Client: The target is a STAS domain-containing protein from Bacillaceae: MKDYSEKINYAQYAIDELSVPVVRMTDEIGILPLVGDLDTKRAQHLMESALEKGSQYKLKWLILDLSAVPIIDTMVADQLFKVIAGLQLLGIEVFISGIRPEIAQTMVSLGIKTEEIRSFSSLHQAVQYTNLFTRSLI

The starting minibinder is: SEAFLKILRKIARLLVKQMKEKNDKKLFEELMEKFAKLFRKTFGDDGEDELEKIKAEAYDKYDSPNN

A model of the two together, with the target as the first chain:
């Protein structure tokens, strides 16, 4: 086993895990884009990043964008929505964007109601909605 | 599931930190009860021992004078 090659691979893997971005739209509004296959491990890292950055930035709103997630199994979805509930306990209101019929059906099967989590079919709609909170004359 | 338990523990720790800054014990207790409901939805009765440990640690840290 090559010592330096394996250390570089571990460092790159760790950088990839830590570079899941919460993108700040404003000081109080963040966007978390979820991309690609969401297995349990990737979902856990993304959820930890949302918690850490949401608290660190003192976000009031977080848009969780699912538009690049084609399929989500019920167990991963259940974990994700439970973390959303945890974020709401911390005072962060979570919006979901990119709701497809399959994801909407999963929310129904998990007993999640729209009054508990506001959702939109697209990120564009979610951003337009948040403009009501951050509207500026500039 | 053990990784998800770490996520819920992190939520409890962040809740304590946030609520110490607000200095509102009634709100802290209300939010800890909501956390307990979330924990029970996740782990059921089998998680009660762990939940009690998390709650005890949270209340101890909240009442700590300089943390």
């Amino acid at each position: 086993m090559k010592d330096y090659s394996e250390k570089i691979n571990y460092a790159q893997y760790a950088i990839d895990e830590l570079s899941v971005p919460v993108v700040r739209m404003t000081d109080e509004i963040g966007i978390l884009p979820l991309v690609g296959d969401l297995d349990t491990k990737r979902a856990q890292h993304l959820m930890e990043s949302a918690l850490e950055k949401g608290s660190q930035y003192k976000l009031k709103w977080l848009i969780l964008d699912l538009s690049a997630v084609p399929i989500i199994d019920t167990m991963v979805a259940d974990q994700l929505f439970k973390v959303i509930a945890g974020l709401q306990l911390l005072g962060i209101e979570v919006f979901i964007s990119g709701i497809r019929p399959e994801i909407a059906q999963t929310m129904v099967s998990l007993g999640i109601k729209t009054e508990e989590i506001r959702s939109f079919s697209s990120l564009h709609q979610a951003v337009q909605y948040t403009n009501l909170f951050t509207r500026s004359l500039i | 599931s053990e990784a998800f338990l770490k996520i819920l523990r992190k939520i409890a720790r962040l809740l304590v930190k946030q609520m110490k800054e607000k200095n509102d014990k009634k709100l802290f207790e209300e939010l800890m009860e909501k956390f307990a409901k979330l924990f029970r939805k996740t782990f059921g009765d089998d998680g009660e021992d762990e939940l009690e440990k998390i709650k005890a640690e949270a209340y101890d840290k909240y009442d700590s004078p300089n943390n």

Consultant: All structures and binding changes here are computed from predicted interfaces, not measured.

Client: The first round substitutes L38F in the binder's second helix, where leucine rests against target Lys82 and Ala85. Does it weaken predicted binding?

Consultant: Yes, it does. The binder can no longer be placed reliably, perhaps because the rigid ring needs more room than leucine. The starting sequence remains the working design.

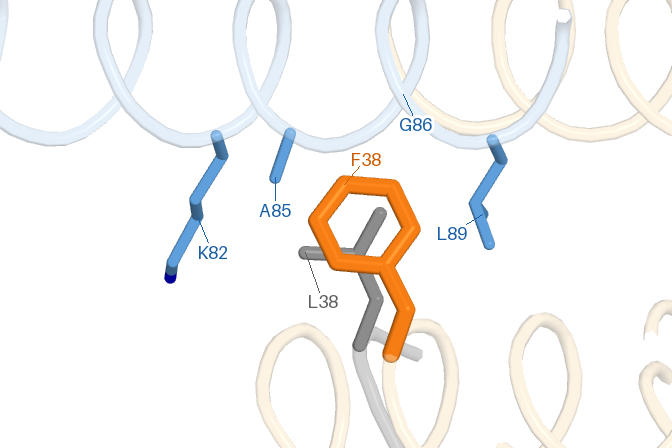
L38F beside target Lys82, Ala85 and Leu89, with the old side chain gray, the new one orange and target residues blue. Here and below, any dashes link polar atoms that lie close in one sampled model; a bond that most other predictions lack is treated as absent in the text.

Client: Lys6, in the binder's first helix, has no consistent target partner. Would the K6R variant bind less well?

Consultant: No, it is predicted to bind about as well. Arginine forms a salt bridge with target Glu48, apparently worth little here, so Lys6 stays.

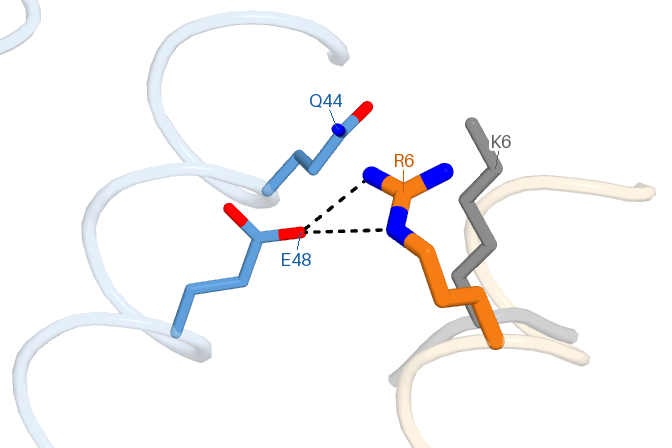
K6R near target Gln44 and Glu48.

Client: Binder Gln18 lies against target Leu90 and hydrogen-bonds to its backbone, while binder Lys34 meets target Leu89. Do Q18D and K34M together improve complementarity?

Consultant: No, predicted binding worsens sharply, and both are dropped. No dependable complex emerges. Aspartate lacks glutamine's reach and hydrogen-bond donor, which may matter, but either substitution could be responsible.

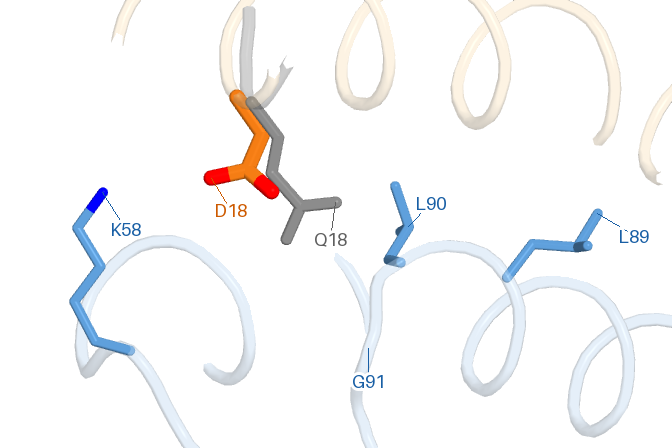
Q18D near target Lys58, Leu89 and Leu90.

Client: Binder Lys10 forms a salt bridge with target Glu52. Does K10L sacrifice binding strength?

Consultant: No, predicted strength improves. Leucine nestles against target Glu48, Leu51 and Glu52. Covering Leu51 and the glutamates' carbon stems probably repays the lost charge pair. K10L enters the working design.

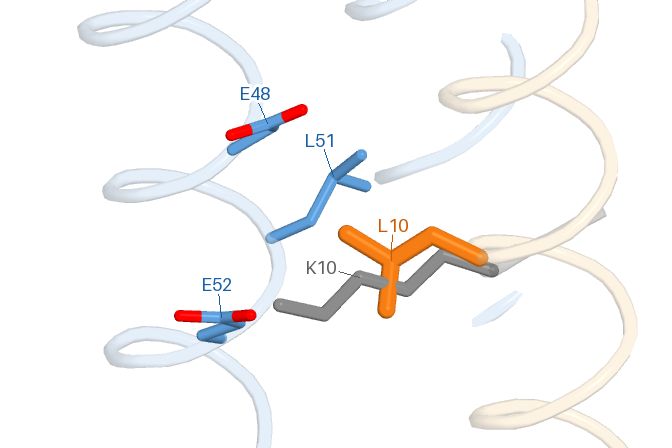
K10L with target Glu48, Leu51 and Glu52.

Client: Ser1, at the binder's tip, grazes target Gln79. Does S1L weaken binding?

Consultant: Yes, greatly, in the prediction. Leucine finds no lasting partner, and binder Leu15 loses its packing against target Leu90. The local contacts don't explain so large an effect. Ser1 stays.

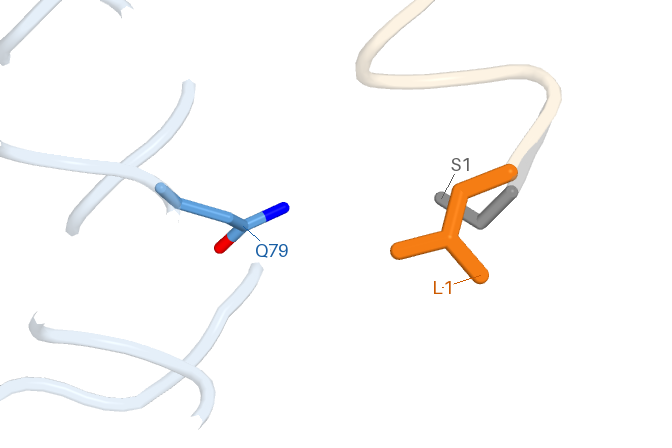
S1L near target Gln79.

Client: Binder Leu15 sits against target Leu90. Would L15I bind less well than the working design?

Consultant: Yes, it is predicted to bind far less well. Isoleucine only brushes target Leu89 and Leu90. Binder Phe35 loses target Leu89, though binder Lys6 gains target Glu48. Branching nearer the backbone probably spoils the fit, so Leu15 stays.

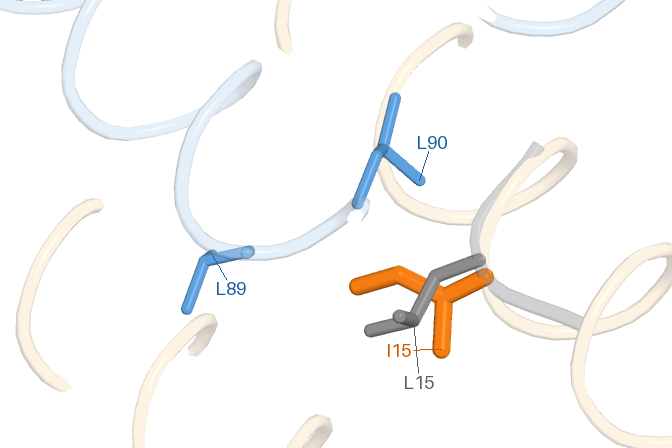
L15I with target Leu89 and Leu90.

Client: Binder Phe4 contacts target Gln79, Lys82 and Val83. Does F4W improve complementarity?

Consultant: No, modelled binding worsens. Tryptophan keeps target Gln79 and Val83 and reaches Gln44 and Met47, but leaves Lys82. The larger ring may sit awkwardly despite its wider reach, and it is not kept.

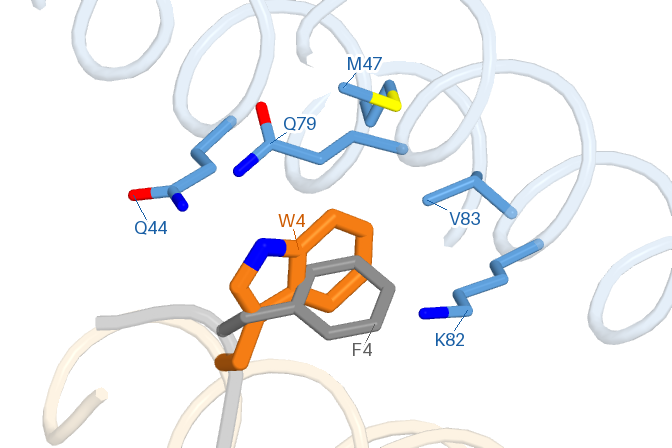
F4W among target Gln44, Met47, Gln79, Lys82 and Val83.

Client: Phe35, on the binder's second helix, leans on target Leu89. Does F35V sacrifice strength?

Consultant: Yes, much of the predicted strength is sacrificed. Valine seems too short to cover Leu89, which it hardly reaches. Target Val83 also trades binder Phe4 for Ile7, suggesting a wider shift. Phe35 stays.

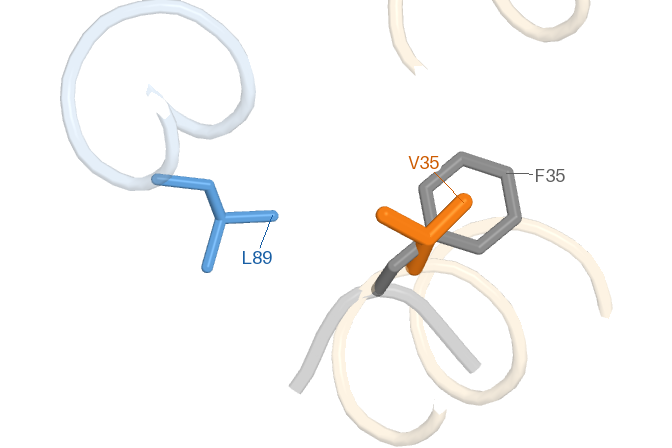
F35V beside target Leu89.

Client: Does F4E weaken binding by removing the binder's ring from target Gln79, Lys82 and Val83?

Consultant: No, predicted binding looks unaffected. Glutamate makes a salt bridge with target Lys82 but approaches the like charge of target Asp78. The bridge may offset that repulsion and the lost packing. Phe4 stays, though its ring appears replaceable.

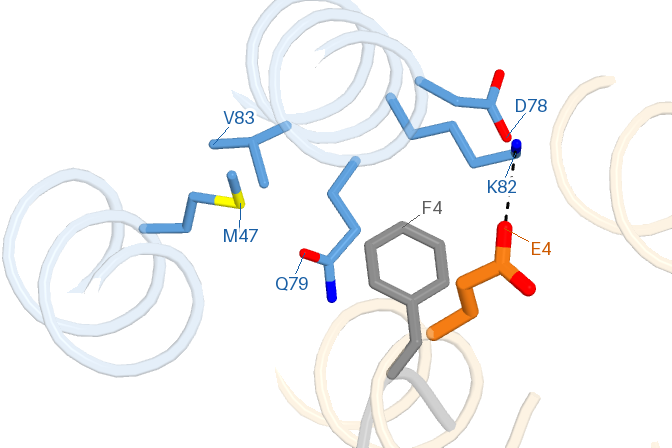
F4E among target Asp78, Gln79, Lys82 and Val83.

Client: Binder Lys6 now skims target Gln44 and Glu48. Would K6A bind less well?

Consultant: No, about as well, by the prediction. Alanine just reaches Gln44, which gains a hydrogen bond from the backbone of binder Ala3. Lysine seems to contribute little here. The working design is unchanged.

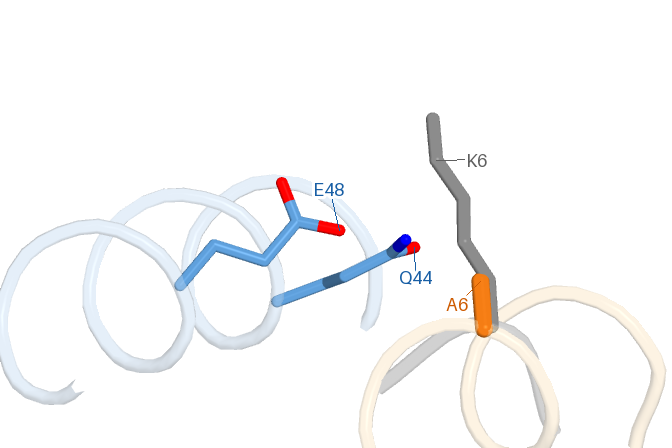
K6A near target Gln44 and Glu48.

Client: Binder Leu10 touches target Glu48, Leu51 and Glu52, and binder Leu14 touches target Leu51, Ser55 and Leu90. Do L10F and L14A together improve complementarity?

Consultant: No, computed binding worsens greatly, leaving no trustworthy placement. Phenylalanine may crowd its site, or alanine may leave a hollow; this round cannot separate them. Both leucines stay.

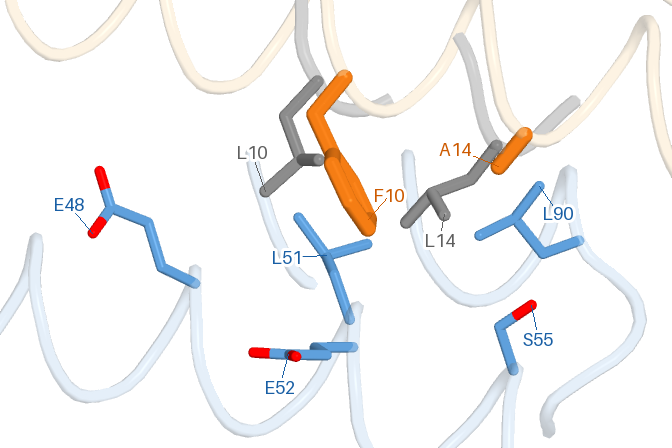
L10F and L14A with target Glu48, Leu51, Glu52, Ser55 and Leu90.

Client: Does L14T alone, changing that binder leucine against target Leu51, Ser55 and Leu90, sacrifice strength?

Consultant: Yes, the predicted loss is large, and the bound arrangement is again uncertain. Small, polar threonine probably cannot span the two target leucines, which would also fit the previous round. It is dropped.

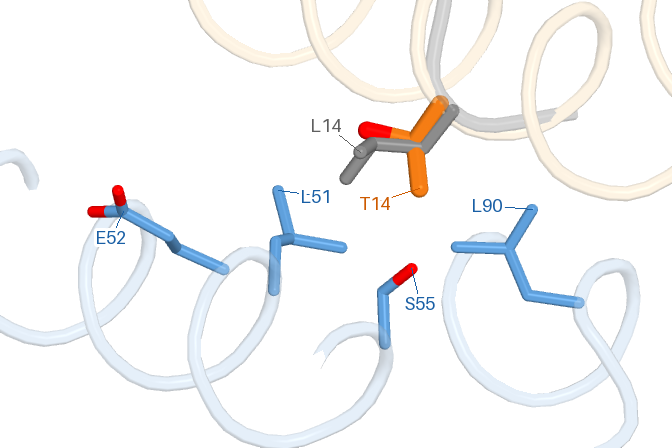
L14T with target Leu51, Ser55 and Leu90.

Client: Does Q18Y weaken binding by replacing the binder glutamine that touches target Leu90 and bonds to its backbone?

Consultant: Yes, predicted binding falls steeply, with no reliable complex to inspect. As with aspartate, the likely problem is losing an amide of suitable length for that backbone. Gln18 stays.

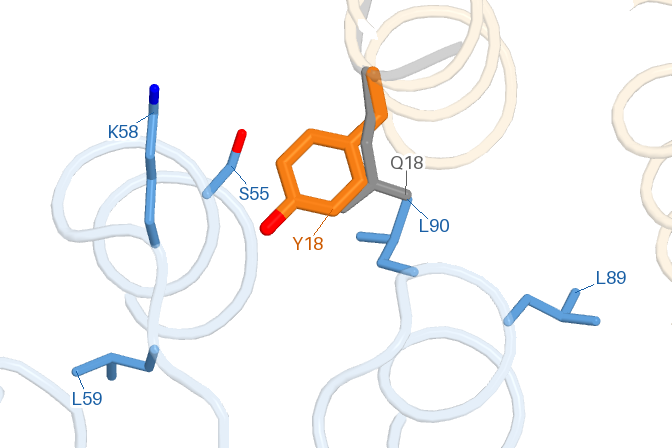
Q18Y near target Ser55, Lys58 and Leu90.

Client: Binder Glu21 makes a salt bridge with target Lys58. Would E21Q bind less well?

Consultant: No, it is expected to bind about as well. Glutamine holds no regular target contact, so the bridge seems dispensable, perhaps because water competes for both charges. The working design keeps Glu21.

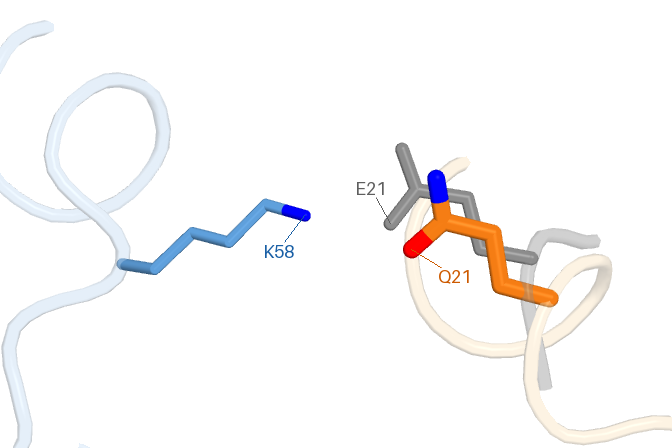
E21Q near target Lys58.

Client: Ala3, early in the binder's first helix, lightly touches target Gln44. Does A3G improve complementarity?

Consultant: Yes, predicted binding improves. Glycine still only grazes Gln44, but binder Lys6 and Ile7 gain packing against target Glu48, while binder Phe35 loses target Leu89. Removing the methyl group may let the helix settle differently. A3G joins K10L in the working design.

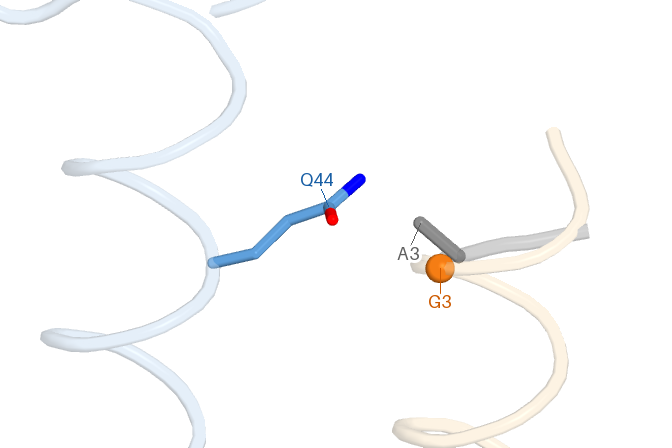
A3G beside target Gln44.

Client: Binder Ile11 fits against target Leu51 and Gly86. Does I11Y sacrifice strength?

Consultant: Yes, predicted strength drops severely, and no convincing placement remains. Having no side chain, target Gly86 permits a close approach that bulky tyrosine probably obstructs. Ile11 stays.

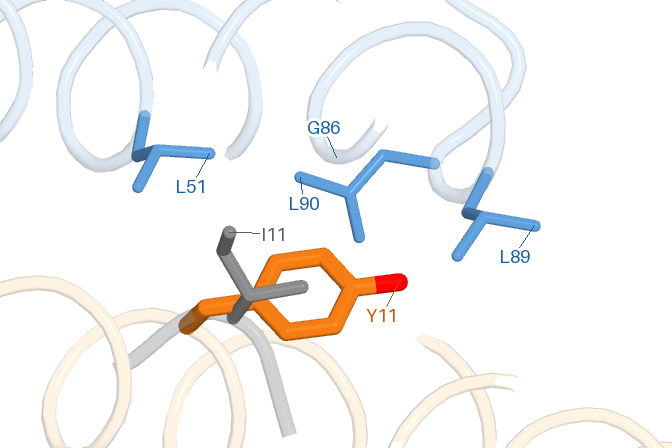
I11Y among target Leu51, Gly86, Leu89 and Leu90.

Client: Binder Lys6 now lies along target Glu48 and pairs with its charge, while Phe28, on the binder's second helix, has no persistent target contact. Do K6R and F28L together weaken binding?

Consultant: No, they strengthen predicted binding, and both are kept. Arginine retains the salt bridge. Binder Leu15 gains target Leu89 and binder Thr42 hydrogen-bonds to target Lys82, while binder Phe4 loses target Met47. The helices may repack subtly. K6R alone makes little difference in the starting sequence, but the background has changed, so neither substitution can take sole credit.

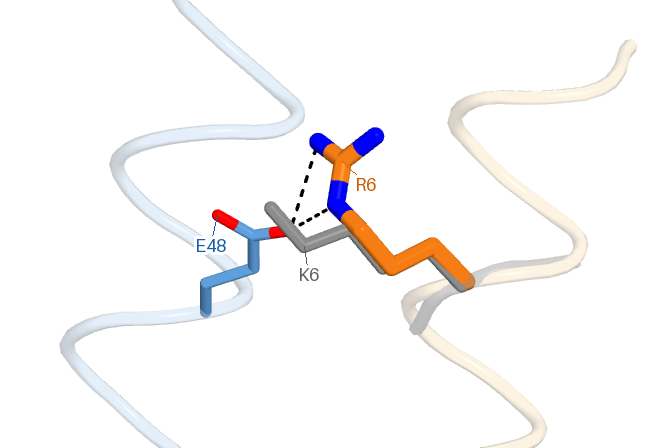
K6R beside target Glu48.

Client: Which design is best overall?

Consultant: The one carrying A3G, K6R, K10L and F28L, confidently modelled and predicted to bind far better than the start: SEGFLRILRLIARLLVKQMKEKNDKKLLEELMEKFAKLFRKTFGDDGEDELEKIKAEAYDKYDSPNN

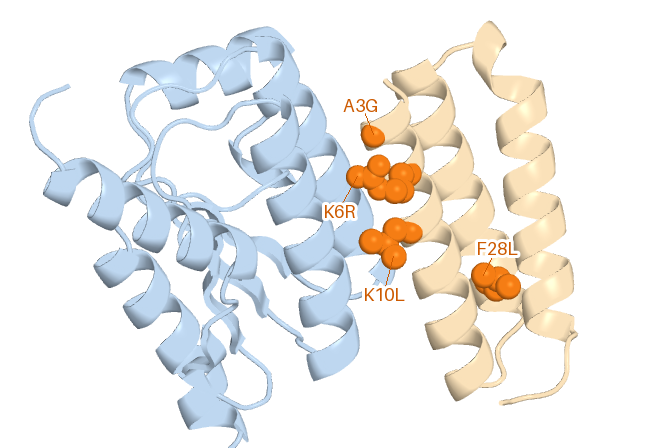
The final complex, with the target pale blue, the binder pale orange and side chains differing from the start as orange spheres.

Client: What does this target want from a binder?

Consultant: The predictions favor a closely fitted hydrophobic face over target Leu51, Gly86, Leu89 and Leu90. The binder's first helix supplies leucines at 10, 14 and 15 and isoleucine at 11, with Gln18 bonding to the target backbone. On its second helix, leucine is preferred to phenylalanine at 38, and phenylalanine to valine at 35.

Around that core, the predictions favor glycine at binder position 3 and the Arg6 and Leu28 combination. Position 4 accepts phenylalanine or glutamate, both reaching target Lys82. Individual salt bridges at 6 and 21 seem to add little, and at 10 hydrophobic packing does better.

They argue against larger aromatics at binder positions 4, 11, 18 and 38, a small side chain at 14, isoleucine at 15 and leucine at 1. Shape appears to matter as much as hydrophobicity.